# How a Two-Helix Binder Meets the Adenovirus E1B Small T-Antigen

The target was the small T-antigen of the E1B region from human mastadenovirus E, a viral relative of the BCL-2 proteins that helps infected cells avoid death. The poses and effects below all came from a structure prediction model, not from measurement, and real binding may differ.

Target sequence: MEIWTVLEDFHKTRQLLENASNGVSHLWRFCFGGDLAKLVYRAKQDYREQFEDILRECPSLFDALNLGHQSHFNQRISRALDFTTPGRTTAAVAFFAFIFDKWSQETHFSRDYQLDFLAVALWRTWKCQRLNAIPATCRYSR

Starting binder, a 69-residue minibinder: MDLDEMTEEELTEFLQFLLKAASIVEEIISRTSGEEREELERILKQLFVMKLKILFVLIDQDLREELSS

Backbone model:
């Protein structure tokens, strides 16, 4: 299944994030996660150090997450996300899966809330960018 | 600058440069207030965006090379 097709559906987006996270065993991901989740997981692991380095210099991103401030998180992240190719889209999803792994270690929010929060952010950013490829203006929910 | 025309090594060097630049800007922010601080915070946000765009290109290149074999 093509990654852009997955991002059209919120529930498939959420499932992809979960299946690419450290919270899913390697065996389960291999057997039931699908090729796309394996690819996202590999990108997340191979570039883990670089993702860590970038996030270390942006502590305010986790401030927004820990306060549950969806609109502030989206404002911070939306301009950085690049969905122009399947590879760049895979990298964006891998970045979100890395954020999930890191956030889940240091928060009082439930895992379901965390997955919902990140999947909504990713799914809305994708949908907004697709609508902006047509002349009509699209705005994120604030 | 056209990131699509850069090699993996050039992109990696550029990313490392931006990480150092962001660290310096953060240090200056800690000693700064008012309008100057707001401008520096704006620069730091732009650096964050640029670093991620570079990393996404690096990952894209890596995935294409592996998938094309």
């Amino acid at each position: 299944m093509e990654i852009w097709t997955v991002l059209e559906d919120f529930h498939k987006t959420r499932q992809l994030l979960e299946n690419a996270s450290n919270g899913v065993s390697h065996l389960w991901r291999f057997c039931f996660g699908g090729d796309l989740a394996k690819l996202v997981y590999r990108a997340k692991q191979d570039y883990r150090e670089q993702f860590e380095d970038i996030l270390r210099e942006c502590p305010s991103l986790f401030d927004a997450l820990n306060l549950g401030h969806q609109s502030h998180f989206n404002q911070r992240i939306s301009r950085a996300l690049d969905f122009t190719t399947p590879g760049r889209t895979t990298a964006a999803v891998a970045f979100f899966a890395f954020i999930f792994d890191k956030w889940s270690q240091e928060t009082h929010f439930s895992r379901d809330y965390q997955l919902d929060f990140l999947a909504v952010a990713l799914w809305r950013t994708w949908k907004c960018q697709r609508l902006n490829a047509i002349p009509a203006t699209c705005r994120y929910s604030r | 600058m056209d990131l699509d025309e850069m090699t993996e090594e050039e992109l990696t060097e550029f990313l490392q440069f931006l990480l150092k630049a962001a660290s310096i800007v953060e240090e200056i922010i800690s000693r700064t207030s008012g309008e100057e601080r707001e401008e520096l915070e704006r620069i730091l946000k732009q650096l964050f965006v640029m670093k991620l765009k570079i990393l996404f290109v690096l990952i894209d290149q890596d995935l294409r090379e592996e998938l094309s074999s």

The target's site was mostly helical. Its nonpolar part included Leu39, Phe51, Ile54, Ala80, Ala91 and Phe95, and charged residues lay among and around these: Arg42, Asp46, Glu57, Arg76, Arg79 and Arg88. The binder's helix 2 made most of the modelled contacts. Its helix 1 added a few, chiefly through Leu19, and Asp4 in a loop formed a salt bridge with target Arg88.

## Phe56 and the nonpolar center of helix 2

The first step paired two binder mutations, Leu15 to Ile and Phe56 to Tyr. Predicted binding was much weaker, so the baseline stayed. Phe56 had packed against target Leu81, Ala91, Ala92 and Phe95; Tyr56 lost Phe95 and reached Asp82 and Arg88 instead. Its added hydroxyl may have suited this largely nonpolar patch poorly, though Ile15 also lost a slight contact with Gln50.

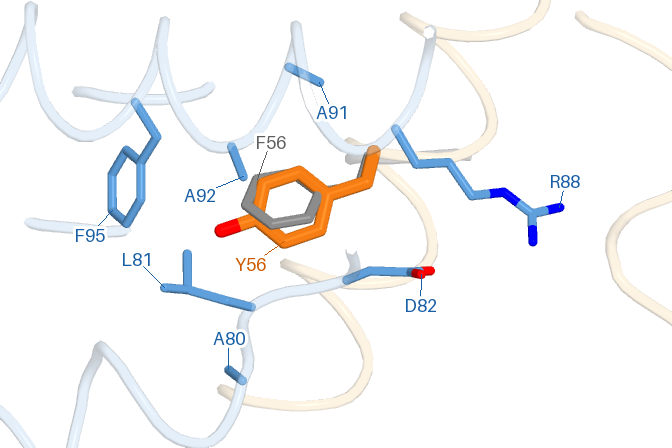
Binder Phe56 to Tyr beside target Leu81, Asp82, Arg88 and Phe95, with the old side chain in gray, the new one in orange and target residues in blue. Each close-up shows one of several predicted models, with close polar atoms joined by dashes; the discussion ignores those that don't recur across predictions.

Next came Phe48 to Pro with Leu63 to Phe, also on helix 2. The pair was predicted to impair binding, and the baseline was kept. Phe48 had lain against target Ile54, Cys58 and Ile77, whereas Pro48 met only Glu57 and Cys58. Phe63 kept Leu39 but exchanged Gly87 and Thr90 for Arg42 and Ala43. Proline generally disrupts helices, a likely part of the cost.

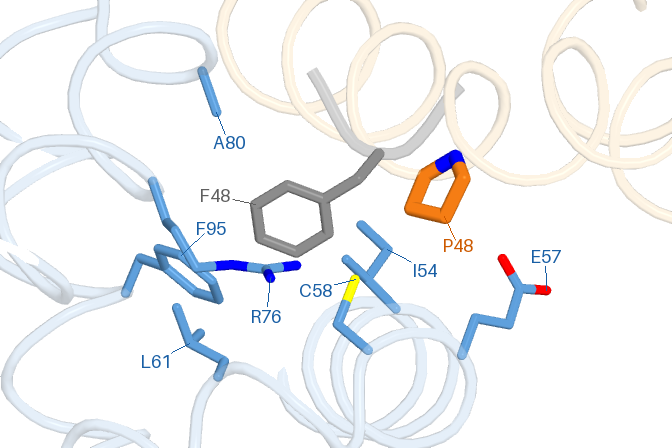
Binder Phe48 to Pro near target Ile54, Glu57, Cys58 and Phe95.

The following step joined Glu26 to Phe on helix 1 with Leu52 to Asn on helix 2. The double mutant was inferior by the score, so neither mutation was kept. Leu52 had packed on target Ile54, Ala80 and Phe95; Asn52 kept only Ile54 and gained a hydrogen bond to Glu57. Phe26 made no steady contact. Placing a polar side chain among nonpolar neighbors may have hurt, but the whole pose also shifted.

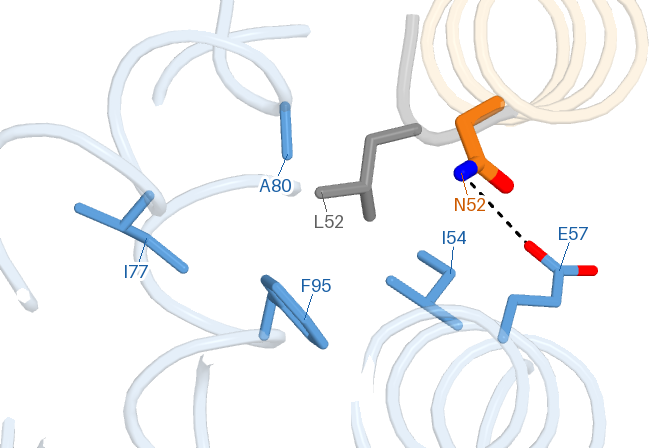
Binder Leu52 to Asn with target Ile54, Glu57, Ala80 and Phe95.

Phe56 to Ile was then tried with Glu66 to Ala. Predicted binding was about level, and the baseline did not change. Ile56 still touched target Leu81 and Ala91 but lost Ala92 and Phe95, while Ala66 gave up a salt bridge with Arg42. Ile remained nonpolar, which may have softened the loss of the aromatic ring.

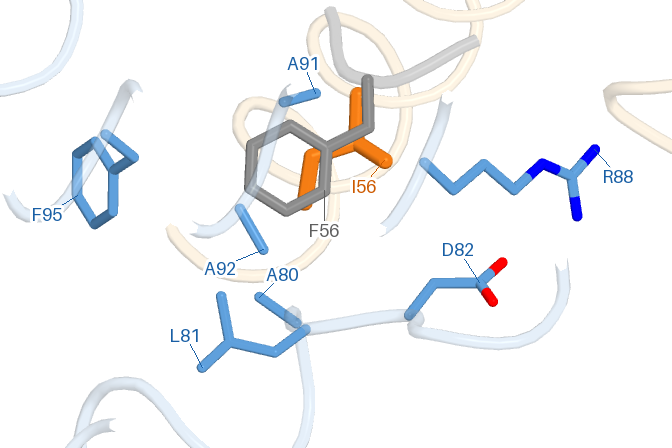
Binder Phe56 to Ile near target Leu81, Arg88, Ala91 and Phe95.

The same Phe56 to Ile mutation returned with Ile59 to Phe. This time binding was predicted to be far weaker, and the baseline stood. Ile59 had packed on target Tyr47, Phe51 and Ala91. The model gave no trustworthy placement for the double mutant, so its contacts cannot explain the drop. Because Ile56 had been roughly neutral beside Ala66, the larger Phe59 is a suspect, not a proven cause.

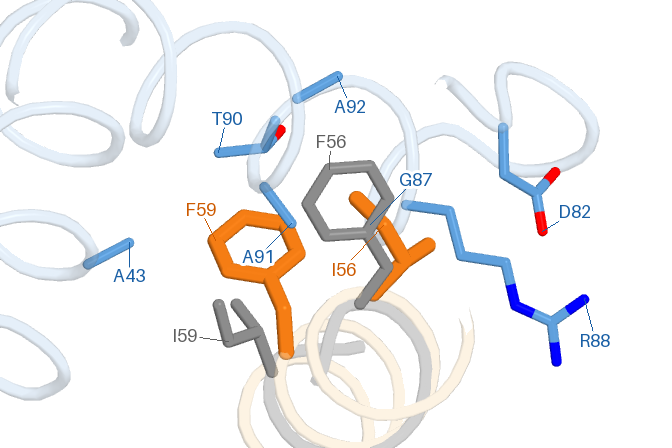
Binder Phe56 to Ile and Ile59 to Phe, laid onto the earlier design's pose, near target Ala43, Arg88, Thr90 and Ala91.

## Helix 1 and the edge near Arg88

In the next step, Glu8 to Met on helix 1 accompanied Val57 to Ala on helix 2. The pair was superior by the score, and both mutations entered the baseline. Glu8 had made no steady contact; Met8 grazed target Tyr47. Residue 57 touched Arg88 only lightly before and after. Changes this small do not account for the gain.

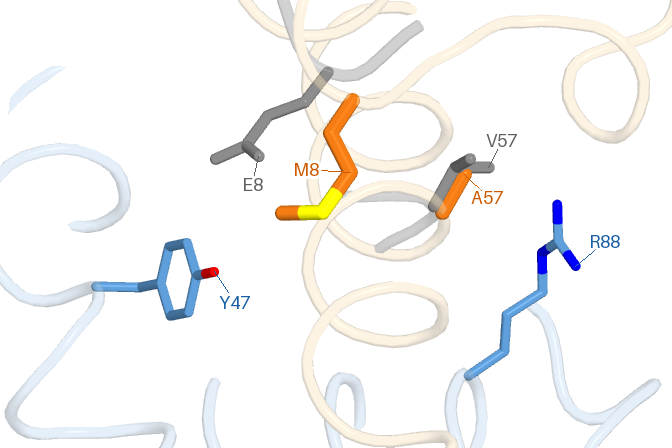
Binder Val57 to Ala and Glu8 to Met, with target Tyr47 and Arg88.

From that new baseline, Ala57 to Ile was combined with Leu67 to Val near the end of helix 2. The combination was expected to hurt binding, and Ala57 and Leu67 were retained. Ile57 packed more fully on target Arg88, but Val67 lost the contacts Leu67 had made with Leu39 and Pro86. That lost nonpolar contact may have outweighed the new one.

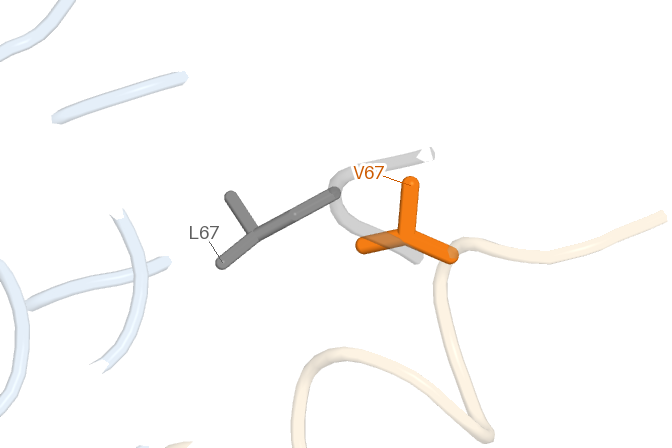
Binder Leu67 to Val, with the old binder laid onto the new pose and no target residue close enough to be drawn.

## Bulk along helix 2

Leu52 to Tyr and Phe56 to Trp enlarged two neighboring contact positions. Predicted binding became much weaker, leaving the baseline as it was. Tyr52 lost target Phe95 and gained a hydrogen bond to Glu57. Trp56 touched more residues than Phe56 had, including Phe51 and Ile54, and bonded to the backbone of Ala80. Elsewhere, Leu19 lost Asp53 and Lys45 lost Arg76. The extra bulk may have disturbed the surrounding packing.

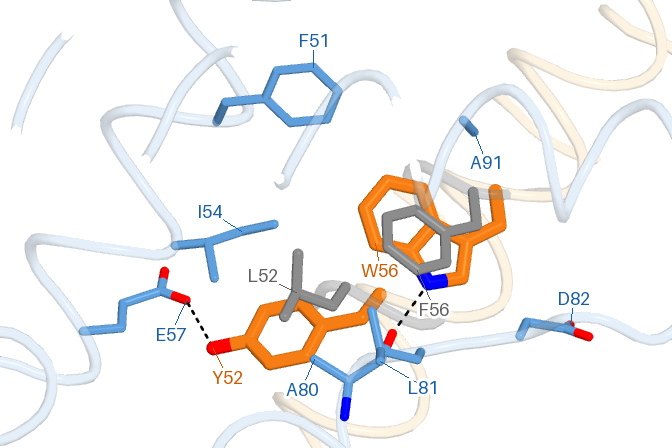
Binder Phe56 to Trp and Leu52 to Tyr around target Ile54, Glu57, Ala80 and Asp82.

Another helix 2 step paired Leu55 to Tyr with Glu66 to Leu. It, too, was predicted to impair binding severely, and the baseline was unchanged. Leu55 had packed on target Tyr47, Gln50, Phe51 and Ile54; Tyr55 kept only Gln50 and Ile54. Leu66 replaced the salt bridge to Arg42 with simple packing. Tyr may have been too large for position 55, but the two effects cannot be separated.

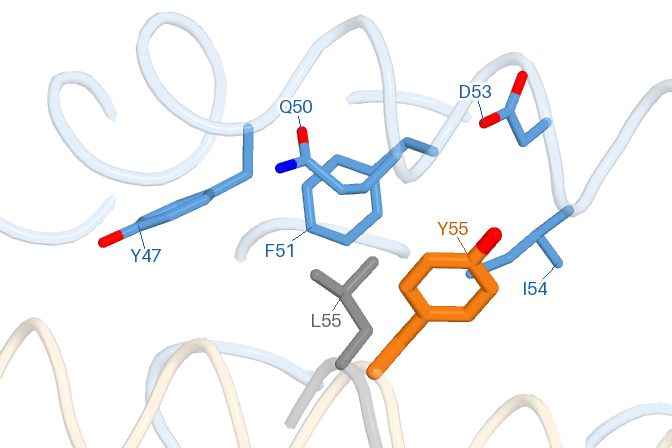
Binder Leu55 to Tyr beside target Tyr47, Gln50, Phe51 and Ile54.

## Charged and polar contacts

Ala57 to Ile came back, now with Asp62 to Glu. The result was weaker predicted binding, so neither was adopted. Glu62 preserved the hydrogen bond and packing with target Tyr47 and no longer sat close to the like-charged Asp46. Ile57 only brushed Arg88. These contacts do not explain the loss.

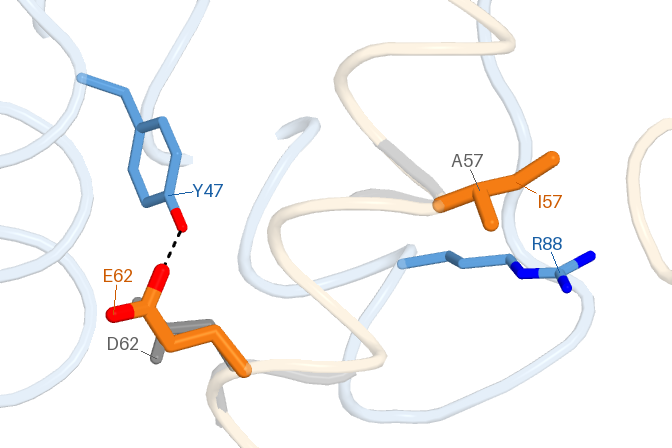
Binder Asp62 to Glu and Ala57 to Ile, with target Tyr47 and Arg88.

Gln46 to Glu and Lys51 to Met came next, both on helix 2. Together they were predicted to improve binding, and both joined the baseline. Gln46 had barely met target Arg79, while Glu46 formed a salt bridge with it. Met51 kept the packing on Ile54 that Lys51 had provided, and Ala22 newly touched Glu57. The pairing of opposite charges at Arg79 is a plausible contributor.

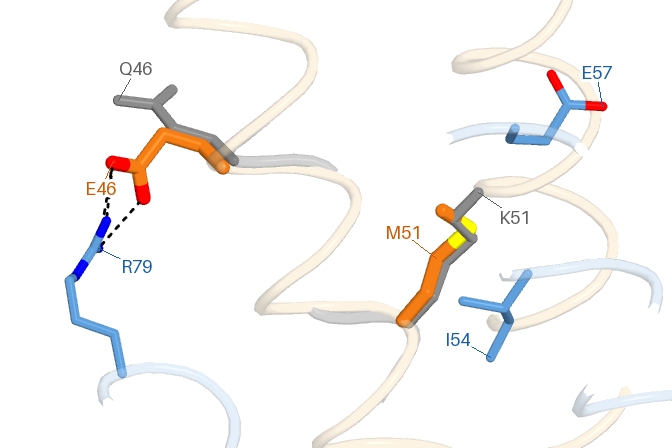
Binder Lys51 to Met and Gln46 to Glu near target Ile54, Glu57 and Arg79.

Glu26 to Asp was tested with Leu44 to Glu. The score was essentially unchanged, and the baseline was kept. Asp26 still sat near target Glu57, a like charge, but no longer packed on it; Glu44 touched the same residue as lightly as Leu44 had. Leu63 also lost Gly87. Neither side chain relieved the negative charge around Glu57, which may be why nothing was gained.

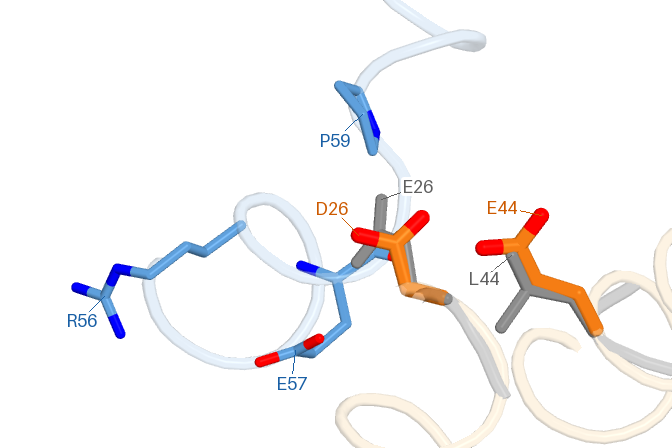
Binder Glu26 to Asp and Leu44 to Glu near target Arg56, Glu57 and Pro59.

Asp4 to Glu, in the loop, was joined by Leu55 to Val. Predicted binding was again much the same, so the baseline held. Glu4 lost the salt bridge to target Arg88 and merely grazed it, while Val55 kept all four of Leu55's contacts. Asp60, which also formed a salt bridge with Arg88, may have cushioned the loss.

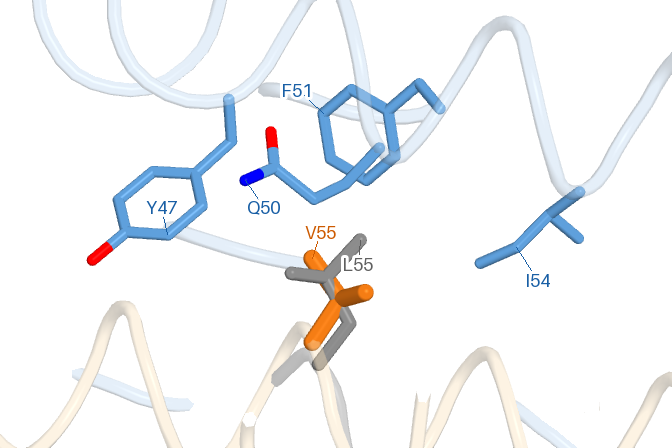
Binder Leu55 to Val with target Tyr47, Gln50, Phe51 and Ile54.

## Between Glu57 and Ala80

Phe56 to Tyr was tried once more, this time with Leu19 to Met. The pair was expected to hurt binding, and the baseline stayed. Met19 kept Leu19's contacts with target Asp53 and Ile54. Tyr56 gained a hydrogen bond to the backbone of Ala80 but again lost Phe95. As before, the hydroxyl may have fitted poorly in nonpolar surroundings, even with that new bond.

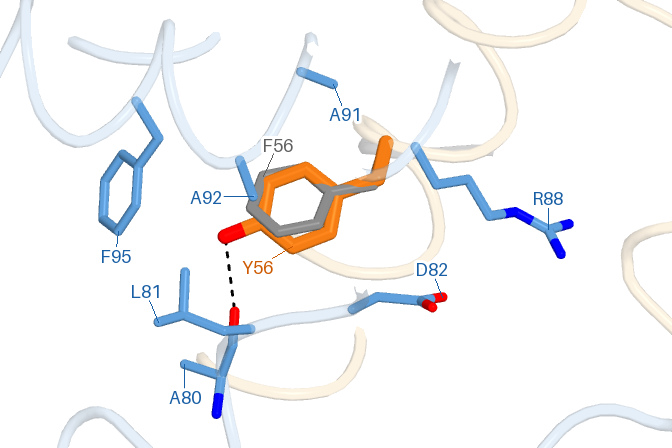
Binder Phe56 to Tyr near target Ala80, Asp82, Arg88 and Phe95.

Glu26 to Gln was then paired with Val49 to Thr. No clear change in binding was predicted, and neither mutation was carried forward. Gln26 removed the like charge near target Glu57 and formed hydrogen bonds to that residue and to the backbone of Arg56. Thr49 kept Ala80 but lost its packing on Arg79, which may have offset the benefit.

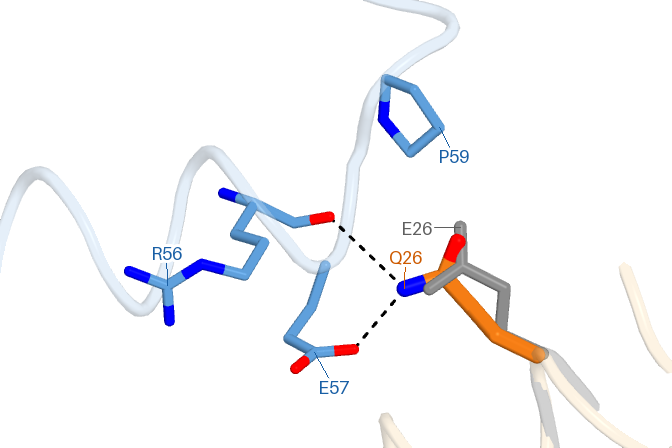
Binder Glu26 to Gln beside target Arg56, Glu57 and Pro59.

The next step put Leu52 to Val together with Leu67 to Ala. This pair was superior by the score, and both mutations became part of the baseline. Val52 kept target Ala80 and Phe95 but lost Ile54. Residue 67 had no steady contact either way in this pose. Lys53 regained a hydrogen bond to the backbone of Arg79, and Phe56 added Asp82. A smaller nonpolar side chain may have eased the packing at position 52.

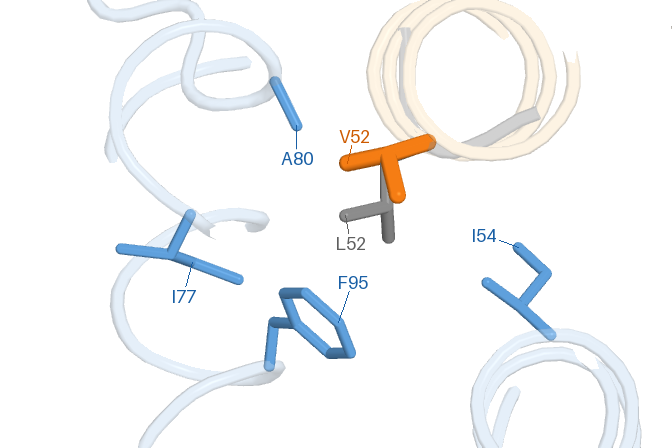
Binder Leu52 to Val near target Ile54, Ile77, Ala80 and Phe95.

Phe48 to Ser and Glu66 to Asn followed. Predicted binding was weaker, and the baseline was retained. Ser48 lost target Ile54 and Ile77 and only skimmed Cys58. Asn66 gave up the salt bridge with Arg42, along with an unfavorable closeness to Asp46. The small, polar Ser probably could not replace Phe48's nonpolar contact.

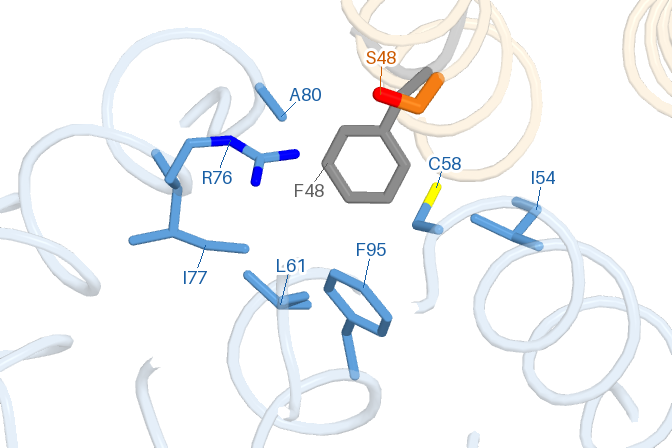
Binder Phe48 to Ser near target Ile54, Cys58, Ile77 and Phe95.

## The complete interface

The overall best design was therefore the baseline carrying Glu8 to Met, Val57 to Ala, Gln46 to Glu, Lys51 to Met, Leu52 to Val and Leu67 to Ala. Its predicted binding was far stronger than that of the starting binder, and its modelled interface was confident.

Final binder: MDLDEMTMEELTEFLQFLLKAASIVEEIISRTSGEEREELERILKELFVMMVKILFALIDQDLREEASS

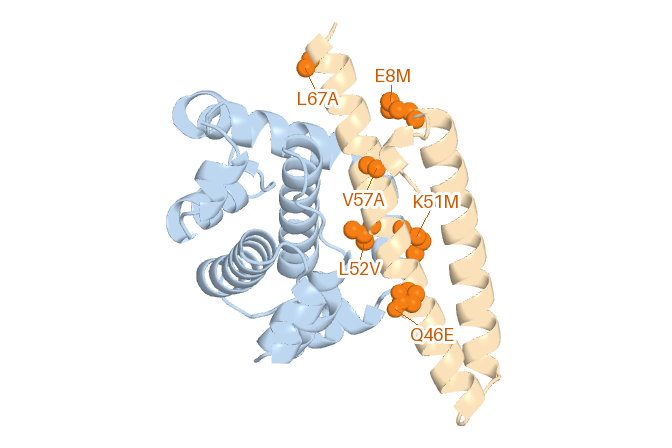
The whole final complex, with the target in pale blue, the binder in pale orange and the side chains that differ from the start as orange spheres.

## What this target wants from a binder

The predictions favored a mostly nonpolar helix 2 with charges placed at selected points. Position 48 called for Phe against target Ile54, Cys58 and Ile77; Pro and Ser both came out worse. Position 56 favored Phe, as pairs containing Tyr or Trp lost, while Ile gave mixed results. At position 52, the pair with Val gained, whereas those with Asn or Tyr lost. Leu55 appeared replaceable by Val but not clearly by Tyr, and Ile59 was best left alone.

Among the charges, Glu46 facing Arg79 was the most promising addition. Asp60 held Arg88 throughout the final interface, and Asp4 seemed less critical. Glu66 paired with Arg42, but its loss was tolerated once, so its value remains uncertain. Small Ala57 was favored over Ile in both pairs that tested it.

What the predictions advised against was extra bulk or polarity in the nonpolar center, even when it brought new contacts. Since every step changed two residues, these lessons are leads to test singly, not settled rules.